# An antibody Fv against N-(5'-phosphoribosyl)anthranilate isomerase

The binder covers a patch of helices and adjoining loops on N-(5'-phosphoribosyl)anthranilate isomerase from Geobacter metallireducens, a surface where prolines and aromatic rings lie among charged side chains. All structures and outcomes here are computed, and none comes from an experiment.

Target sequence: MVRVKICGITSLEDALMAVEAGADALGFVFHEDSPRHVPPEQATGIIAGLPPFVQTVGLFVNRPIAYVNETAARCRIDLVQLHGDEPPEFCAAVERRVIKAFRVQDITSLDPIKHYRVAAHLLDAYSPKAYGGTGLTFNWDIAAAAKEFGPVILAGGLTPDNIREAVEAVNPYAVDVSGGVESAPGRKDAAKVREFIRRAKA

Starting Fv: VH: QVQLQESGPGLVKPSETLSLTCTVSGFSLSTSEVHWVRQAPGKGLEWLGVILRGKYKYYNTPFTSRLTISVDTSKNQFSLKLSSVTAADTAVYYCARLGRGSNFHWGQGTLVTVSS VL: EIVLTQSPDFQSVTPKEKVTITCRASQSVDFAVHWYQQKPDQSPKLLIKHADTLQSGIPSRFSGSGSGTDFTLTINSLEAEDAATYYCQQYYSQVQTFGQGTKLEIK

In silico complex, binder last:
């Protein structure tokens, strides 16, 4: 059974709805250029209201290690997701278990992965240069190849409509969704979240 | 016991390269984040750059063309070179360590005067 | 670049007074501010980390508060030994910066 992470949580209401729908992990974006950004004090309040068996993941992009570690501590975040150009040495300095994200553009996108010692590799299969569904399925084949290096989290362009195909193509440890289950940036659509999770775990 | 000790020439001529060493003890550069900060006489603190775990470096923007931070992990030495110095580079130079648990330790500082 | 503006630049103070120093950031830096004390001819000394956390060994008369763009260092009952220059520093950005400093002198 694939695990599901719902990323871009900005309210307790959306967090609790996602947990009720069967989410295994919730993502909080600490990157202010993101329309799904949440300030650490707001994330702290949301996380304090969660039941104990859901994982919390903080997402950072090219921030100082002191900021990453302190944010994770203050918010009581379980895992840190590094979505920027962070090198392997940066990952080793994080005081939480690490998910390192990699953008998939072609098979050579996998070359850096072997140098990381992290809990999971998140493969962002969305690319503006990938053409339609054929570009997305091409990147899924690449993401599937990444499984030889450890647990894979498949992300990028996932929706309730394509999640069954994605899971069957990649057979990942987990899937990650943000915009594909929203009514507006940073606000989740409950029906889309429930349908996405139901179909991912079917 | 954590200690940091800056050392360097004290006097540097204009247009030459300023070279400083920060010798550390009580911890390893491979497990720490080490910063360089300077303070011109009568002025405030100015951040120069950082090296994380002996490899990952960031420099303050005005210094990117002139500043080099390096490390010799076998000697527990963190080094700074600033090329093409002028009188404006006269300052007390500090190294400072950020270790596990956000413990900050500053060196005593070393004055470098740029004068002909 | 994130600019930190401290206020006041200088203050003459009486022992036992409550002293407040402010630091305003040009953009939000969340909690990512440290406060330092520096006495003449000495290295800076960390007082407050992460906006509000008192550093081990620092007297409890010192406190910090704030988030986002506005930060405050408070000395609740000034001692003569607190005459020094105080700096805020942001570490939100990889390129870090200091405020210009606030000098406290005893009347």
């Amino acid at each position: 059974m694939v695990r599901v992470k719902i990323c871009g949580i900005t309210s307790l209401e959306d967090a609790l709805m996602a947990v009720e729908a069967g989410a295994d992990a919730l993502g909080f974006v600490f990157h202010e250029d993101s329309p799904r950004h949440v300030p650490p004090e707001q994330a702290t309040g949301i996380i304090a209201g969660l039941p104990p068996f859901v994982q919390t993941v903080g997402l950072f992009v090219n921030r100082p290690i002191a900021y990453v570690n302190e944010t994770a501590a203050r918010c009581r975040i379980d895992l840190v997701q590094l979505h920027g150009d962070e090198p392997p040495e940066f990952c080793a300095a994080v005081e939480r278990r690490v998910i390192k994200a990699f953008r998939v553009q072609d098979i050579t996108s996998l070359d850096p992965i072997k140098h990381y010692r992290v809990a999971a590799h998140l493969l962002d299969a969305y690319s503006p240069k990938a053409y339609g569904g054929t570009g997305l399925t091409f990147n899924w084949d690449i993401a599937a190849a990444a499984k030889e290096f450890g647990p894979v989290i498949l992300a990028g362009g996932l929706t309730p409509d394509n999640i069954r195909e994605a899971v069957e193509a990649v057979n990942p440890y987990a899937v990650d969704v943000s915009g594909g289950v929203e009514s507006a940036p940073g606000r989740k659509d409950a029906a889309k979240v429930r349908e996405f999770i139901r179909r991912a775990k079917a | 016991q954590v200690q940091l000790q800056e050392s360097g020439p004290g006097l540097v001529k204009p247009s030459e390269t300023l070279s400083l060493t920060c010798t550390v003890s009580g911890f390893s550069l491979s497990t720490s984040e080490v910063h360089w900060v300077r303070q011109a006489p009568g002025k405030g603190l100015e951040w120069l750059g950082v090296i994380l775990r002996g490899k990952y470096k960031y420099y303050n923007t005005p210094f990117t063309s002139r500043l080099t931070i390096s490390v010799d992990t076998s000697k527990n030495q963190f080094s700074l070179k600033l090329s093409s110095v002028t009188a404006a580079d006269t300052a007390v130079y500090y190294c400072a360590r950020l270790g596990r648990g956000s413990n900050f330790h500053w060196g005593q500082g070393t004055l470098v005067t740029v004068s002909s | 670049e994130i600019v930190l503006t401290q206020s006041p630049d200088f203050q003459s103070v009486t022992p036992k007074e409550k002293v407040t120093i402010t630091c305003r950031a040009s953009q939000s830096v969340d909690f990512a501010v440290h406060w330092y004390q520096q006495k003449p001819d000495q290295s800076p000394k960390l007082l407050i980390k992460h906006a509000d956390t008192l550093q081990s060994g620092i007297p409890s008369r010192f406190s910090g508060s704030g988030s986002g763009t506005d930060f405050t260092l408070t000395i609740n009952s000034l001692e003569a030994e607190d005459a020094a220059t105080y700096y805020c520093q942001q570490y939100y950005s990889q390129v870090q910066t200091f405020g210009q400093g606030t000098k406290l002198e005893i009347k």

Numbering is sequential along each chain, and binder residues are labelled heavy or light. At the start, the light chain sits around target Y67 and R74, while heavy CDR-H2 lies against target I65 and the stretch from P87 to A93. Each step edits the running best, initially the starting Fv.

## The helix around target Y67 and its flanks

The first step is light Y92I, in CDR-L3. The tyrosine hydrogen-bonds to target E32, lies against E32, R63 and Y67, and has a backbone hydrogen bond with R63. With Y92I included, the binder is predicted to track the running best closely, and the edit is dropped. Isoleucine keeps the backbone bond and the packing on target Y67, so the E32 contact seems dispensable. Elsewhere, heavy R53 gains a hydrogen bond to the backbone of target E89.

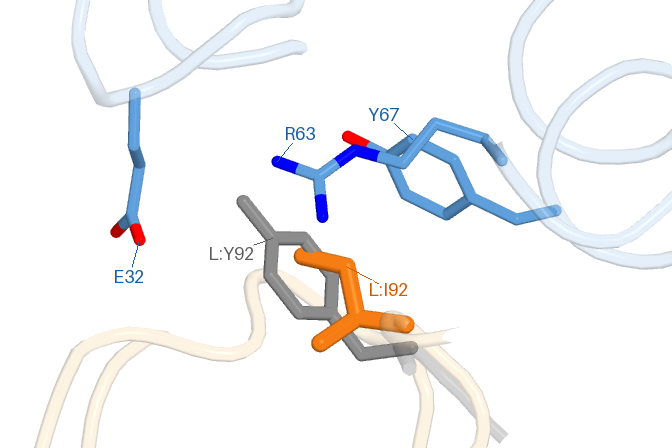
Light Y92I beside target E32, R63 and Y67, with the old side chain gray, the new one orange and target residues blue. Dashes in these pictures mark polar contacts in a single prediction; the text goes by what most predictions agree on, which may be fewer bonds.

Next comes heavy Y56F + light Y91W. Heavy Y56, in CDR-H2, rests on target P87 and F90, and light Y91, in CDR-L3, on target A66 and Y67. This variant's affinity is estimated to be far lower than that of the running best. It cannot be placed reliably on the target, so there are no contacts to read. The larger indole may crowd the helix, but this step cannot separate the edits.

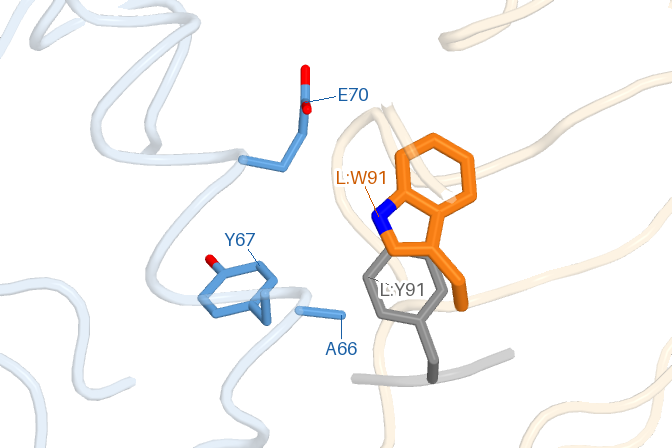
Light Y91W with target A66, Y67 and E70.

Light F31Q replaces a CDR-L1 ring nestled among target P40, Y67, E70, T71 and R74. The prediction is that this is probably a worse binder. Glutamine only grazes target R74. Light H50 loses its hydrogen bonds to target E70 and R74, although it now leans on R74, and light A32 meets target Y67. A flexible polar amide presumably cannot replace the broad nonpolar face that phenylalanine buries here.

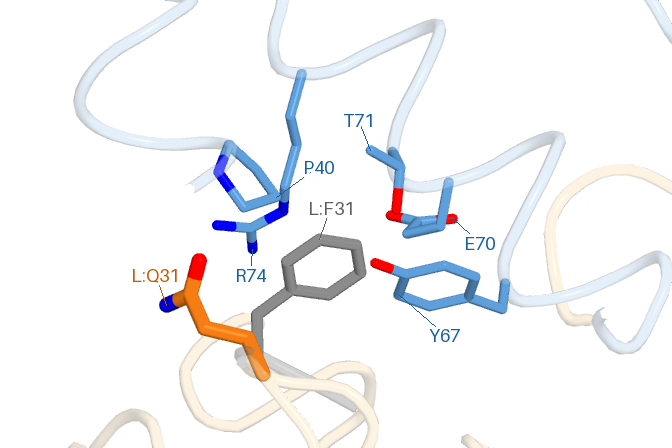
Light F31Q among target P40, Y67, E70, T71 and R74.

Light Y91M exchanges the ring on target A66 and Y67 for a flexible thioether. One would expect this variant to bind about as tightly as the running best. Methionine just brushes target P64, A66 and Y67, and light Y92 loses its backbone bond with target R63. The tyrosine's packing apparently contributes little, though it stays in the design.

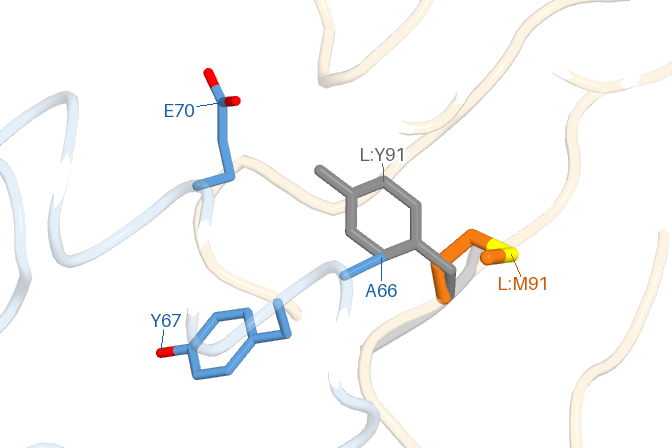
Light Y91M beside target A66, Y67 and E70.

Heavy Y56F now comes alone, removing the hydroxyl from the ring on target P87 and F90. With this edit, modelled binding stays near that of the running best, which is retained. Phenylalanine still rests on target P87. The earlier paired loss therefore points to light Y91W, alone or in combination.

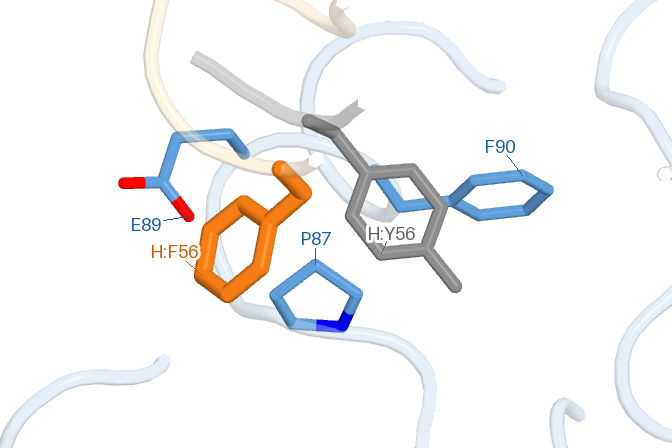
Heavy Y56F with target P87, E89 and F90.

Light Y91L puts a branched aliphatic chain where tyrosine meets target A66 and Y67. Its affinity is estimated to be close to that of the running best, and it is not kept. Leucine makes only glancing contact with target P64 and Y67, again suggesting that an aromatic ring is optional here.

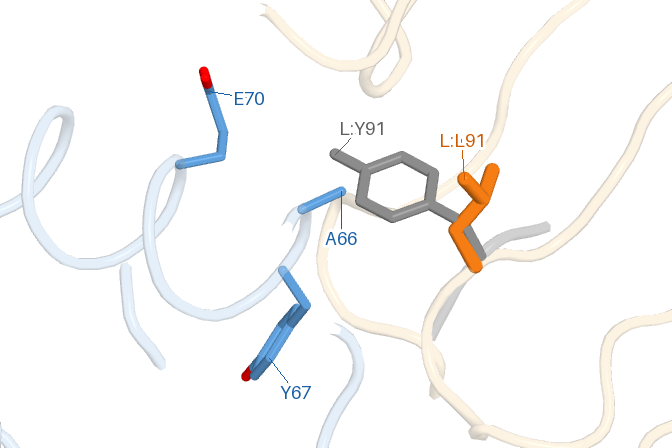
Light Y91L with target A66, Y67 and E70.

Light Y91A cuts the same tyrosine back from target A66 and Y67 to a methyl group. The calculation marks this as probably a neutral change, and the running best stands. Alanine scarcely reaches target P64 and Y67, and hydrogen bonds go missing between light H50 and target E70 and between light Y92 and target R63. Neither those bonds nor bulk at this position looks essential.

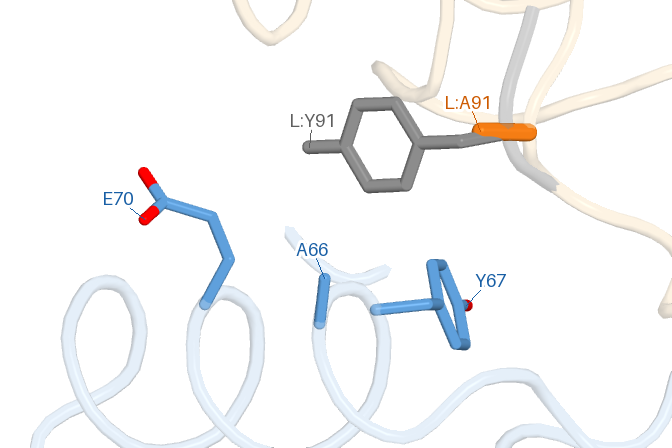
Light Y91A beside target A66, Y67 and E70.

Heavy R53L + light Y91F replaces a CDR-H2 arginine lying on target A93 and takes the hydroxyl off the ring on target A66 and Y67. One would expect this variant to bind far more weakly than the running best. No dependable model of the complex emerges. The tolerance of light position 91 for smaller residues casts suspicion on the heavy-chain leucine, but neither edit is tested alone.

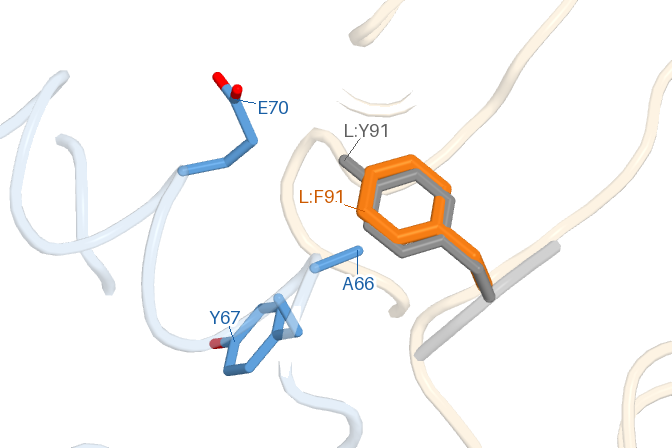
Light Y91F with target A66, Y67 and E70.

## CDR-L2 near target R74, and CDR-H1

Light T53S removes a methyl group from a CDR-L2 residue that just skims target R74. With serine there, the binder is predicted to keep pace with the running best, so threonine stays. Serine has no persistent target contact, and there was probably little to lose.

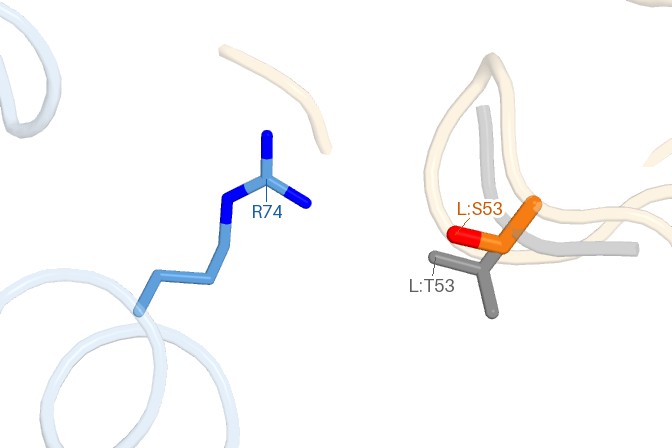
Light T53S near target R74.

Light D52N neutralizes the neighbouring aspartate, which forms a salt bridge with target R74. Estimated affinity remains close to that of the running best, and the edit is set aside. Asparagine makes no lasting contact, while heavy R53 picks up target A92. The bridge may earn little more than it costs to strip water from its charges.

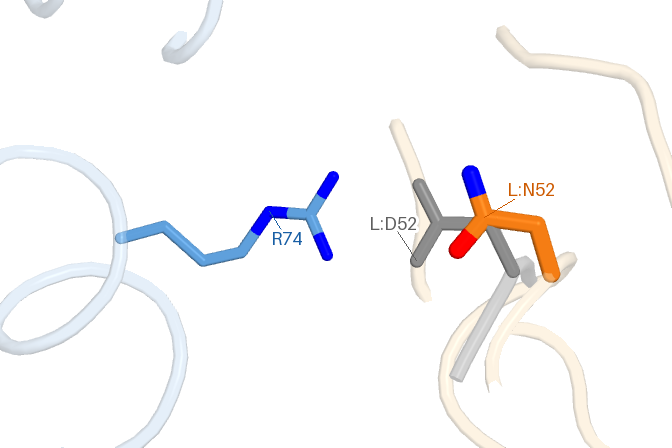
Light D52N near target R74.

Heavy T31S trims a CDR-H1 residue that has no stable contact with the target. This computes as a probably neutral change and is not carried forward. Serine likewise stays off the target, which likely explains the result.

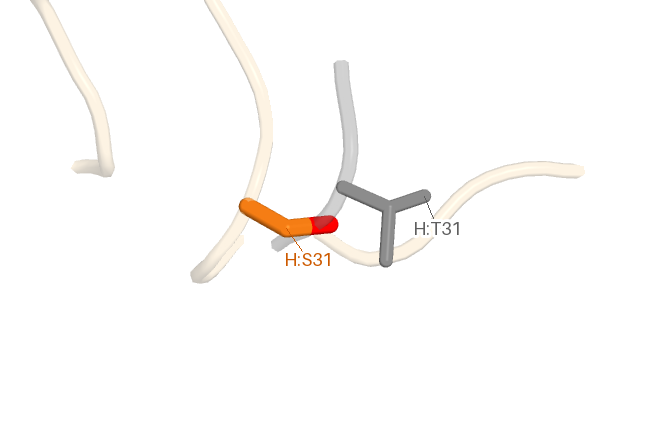
Heavy T31S, with no target residue close enough to draw.

## CDR-H2 and the CDR3 loops

Heavy R53N shortens and neutralizes the arginine that lies on target A93. One would expect this variant to bind more tightly, and it becomes the running best. Asparagine sits against target E89 and hydrogen-bonds to its backbone. Arginine makes that bond in several neutral variants, so the bond alone is an unlikely explanation. A shorter side chain may settle against target E89 with less loss of freedom.

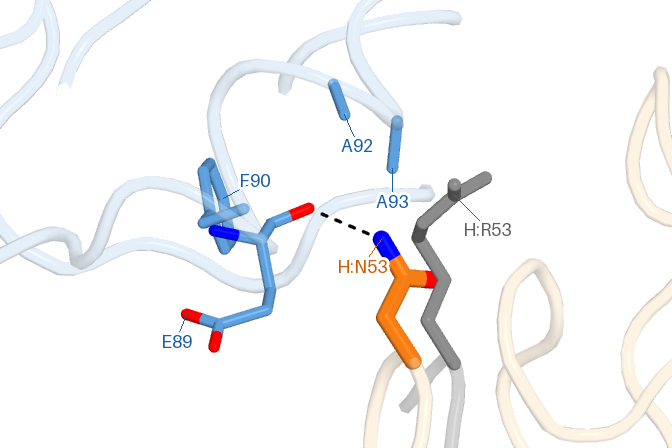
Heavy R53N with target E89, F90, A92 and A93.

On that background comes heavy Y56G + heavy S102T. The tyrosine now rests on target P87 alone, and the CDR-H3 serine has no regular partner. With both edits included, predicted binding is about level with the running best, and neither is kept. Glycine grazes target E89, threonine stays unengaged, and heavy R100 loses a salt bridge with target E95. Unless the edits offset each other, the ring at heavy position 56 adds little.

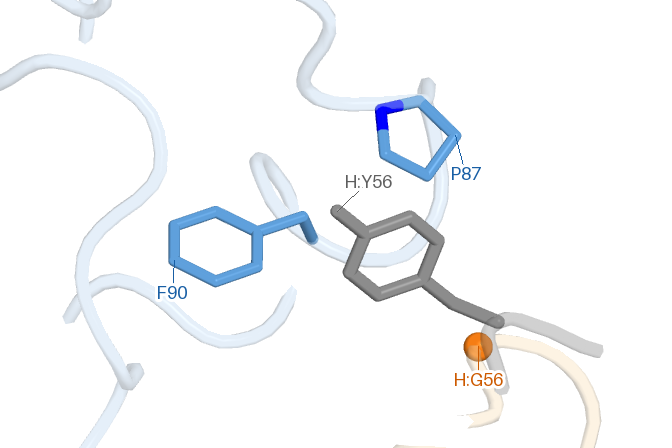
Heavy Y56G beside target P87 and F90.

Light Y91R + light Y92F alters both CDR-L3 tyrosines. The first lies on target A66 and Y67, while the second contacts target R63 and Y67 and hydrogen-bonds to E32. Affinity is estimated to be far lower than that of the running best, and the binding orientation is uncertain. Since light Y92I gives up the same hydroxyl without evident cost, a long charged chain against the helix is the likelier trouble, though the pair leaves that unproven.

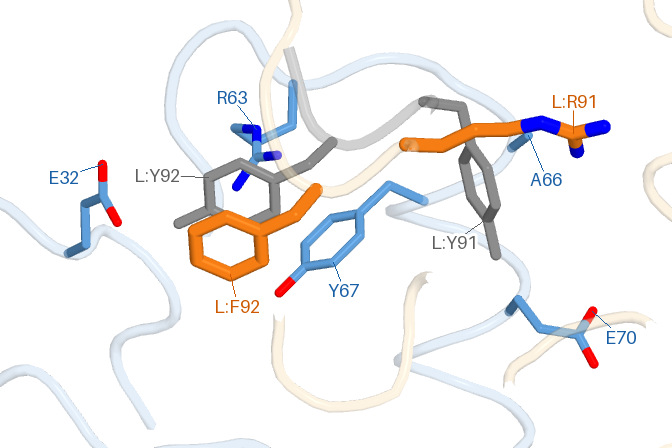
Light Y91R + light Y92F with target E32, R63, A66, Y67 and E70.

Heavy Y56R swaps the ring on target P87 for a long cationic side chain. The prediction reads as probably a better binder, and the edit joins heavy R53N in the running best. Arginine hydrogen-bonds to the backbone of target D85, and light Q94 gains a bond to the backbone of target N62. Meanwhile heavy L52 leaves target F90, heavy N53 loses its bond to target E89, and heavy R100 loses its bridge to target E95. The benefit plausibly comes from reaching the acidic loop, which phenylalanine and glycine are not equipped to engage.

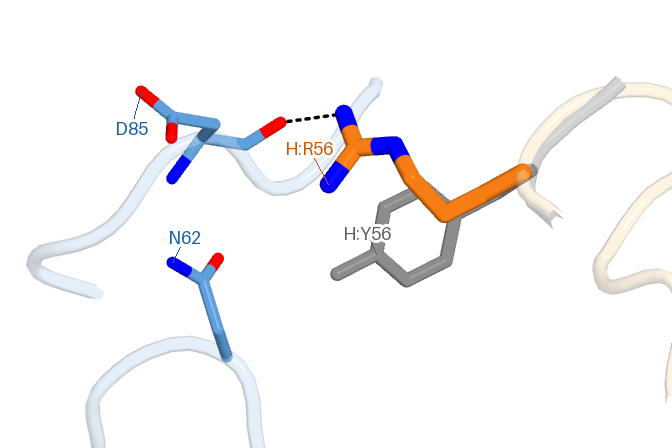
Heavy Y56R with target N62 and D85, the old binder laid onto the new pose.

Heavy N53Y + heavy R100K changes the asparagine resting on target E89 and a CDR-H3 arginine that only brushes target A92. One would expect this variant to bind more tightly than the running best, and both edits are kept. Tyrosine spreads across target P87, E89 and F90, while lysine finds no steady partner. A ring suits that proline and phenylalanine surface and is a plausible source of the gain, but no variant isolates it.

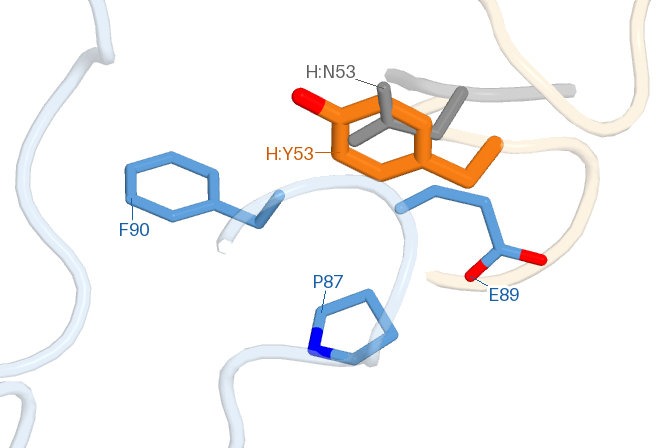
Heavy N53Y with target P87, E89 and F90.

## The whole interface

The overall best carries heavy R53Y + heavy Y56R + heavy R100K relative to the start and is predicted to bind far better. Its interface is modelled with confidence, and heavy R56 now forms a salt bridge with target D85.

Final Fv: VH: QVQLQESGPGLVKPSETLSLTCTVSGFSLSTSEVHWVRQAPGKGLEWLGVILYGKRKYYNTPFTSRLTISVDTSKNQFSLKLSSVTAADTAVYYCARLGKGSNFHWGQGTLVTVSS VL: EIVLTQSPDFQSVTPKEKVTITCRASQSVDFAVHWYQQKPDQSPKLLIKHADTLQSGIPSRFSGSGSGTDFTLTINSLEAEDAATYYCQQYYSQVQTFGQGTKLEIK

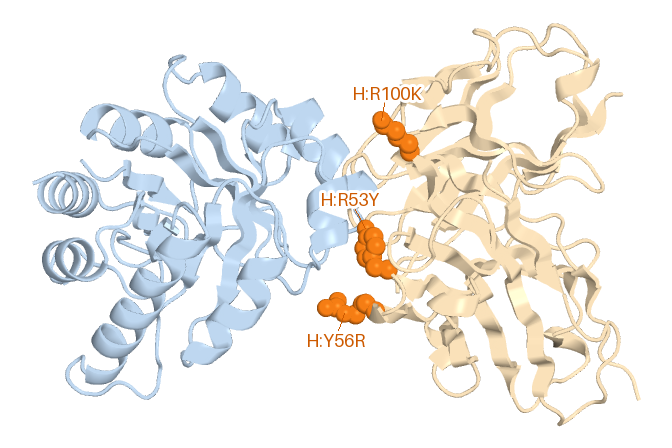
The final complex, with the target pale blue, the binder pale orange and side chains that differ from the start as orange spheres.

On the light chain, the predictions favor keeping phenylalanine at position 31, seated among target P40, Y67, E70, T71 and R74, and disfavor a polar amide there. Light D30 and H50 add hydrogen bonds nearby but are never edited. The light D52 salt bridge and the light Y92 hydroxyl appear optional. Light position 91 accepts tyrosine, methionine, leucine or alanine, whereas tryptophan, arginine and even phenylalanine occur only in pairs predicted to bind far worse.

On the heavy chain, the predictions favor arginine at position 56, long enough to reach target D85, and a residue at position 53 that lies against target E89. Asparagine serves there, and the best design, which also has heavy K100, uses a tyrosine that covers target P87 and F90 as well. Leucine at heavy position 53 calls for caution, although its only evidence comes from a paired edit.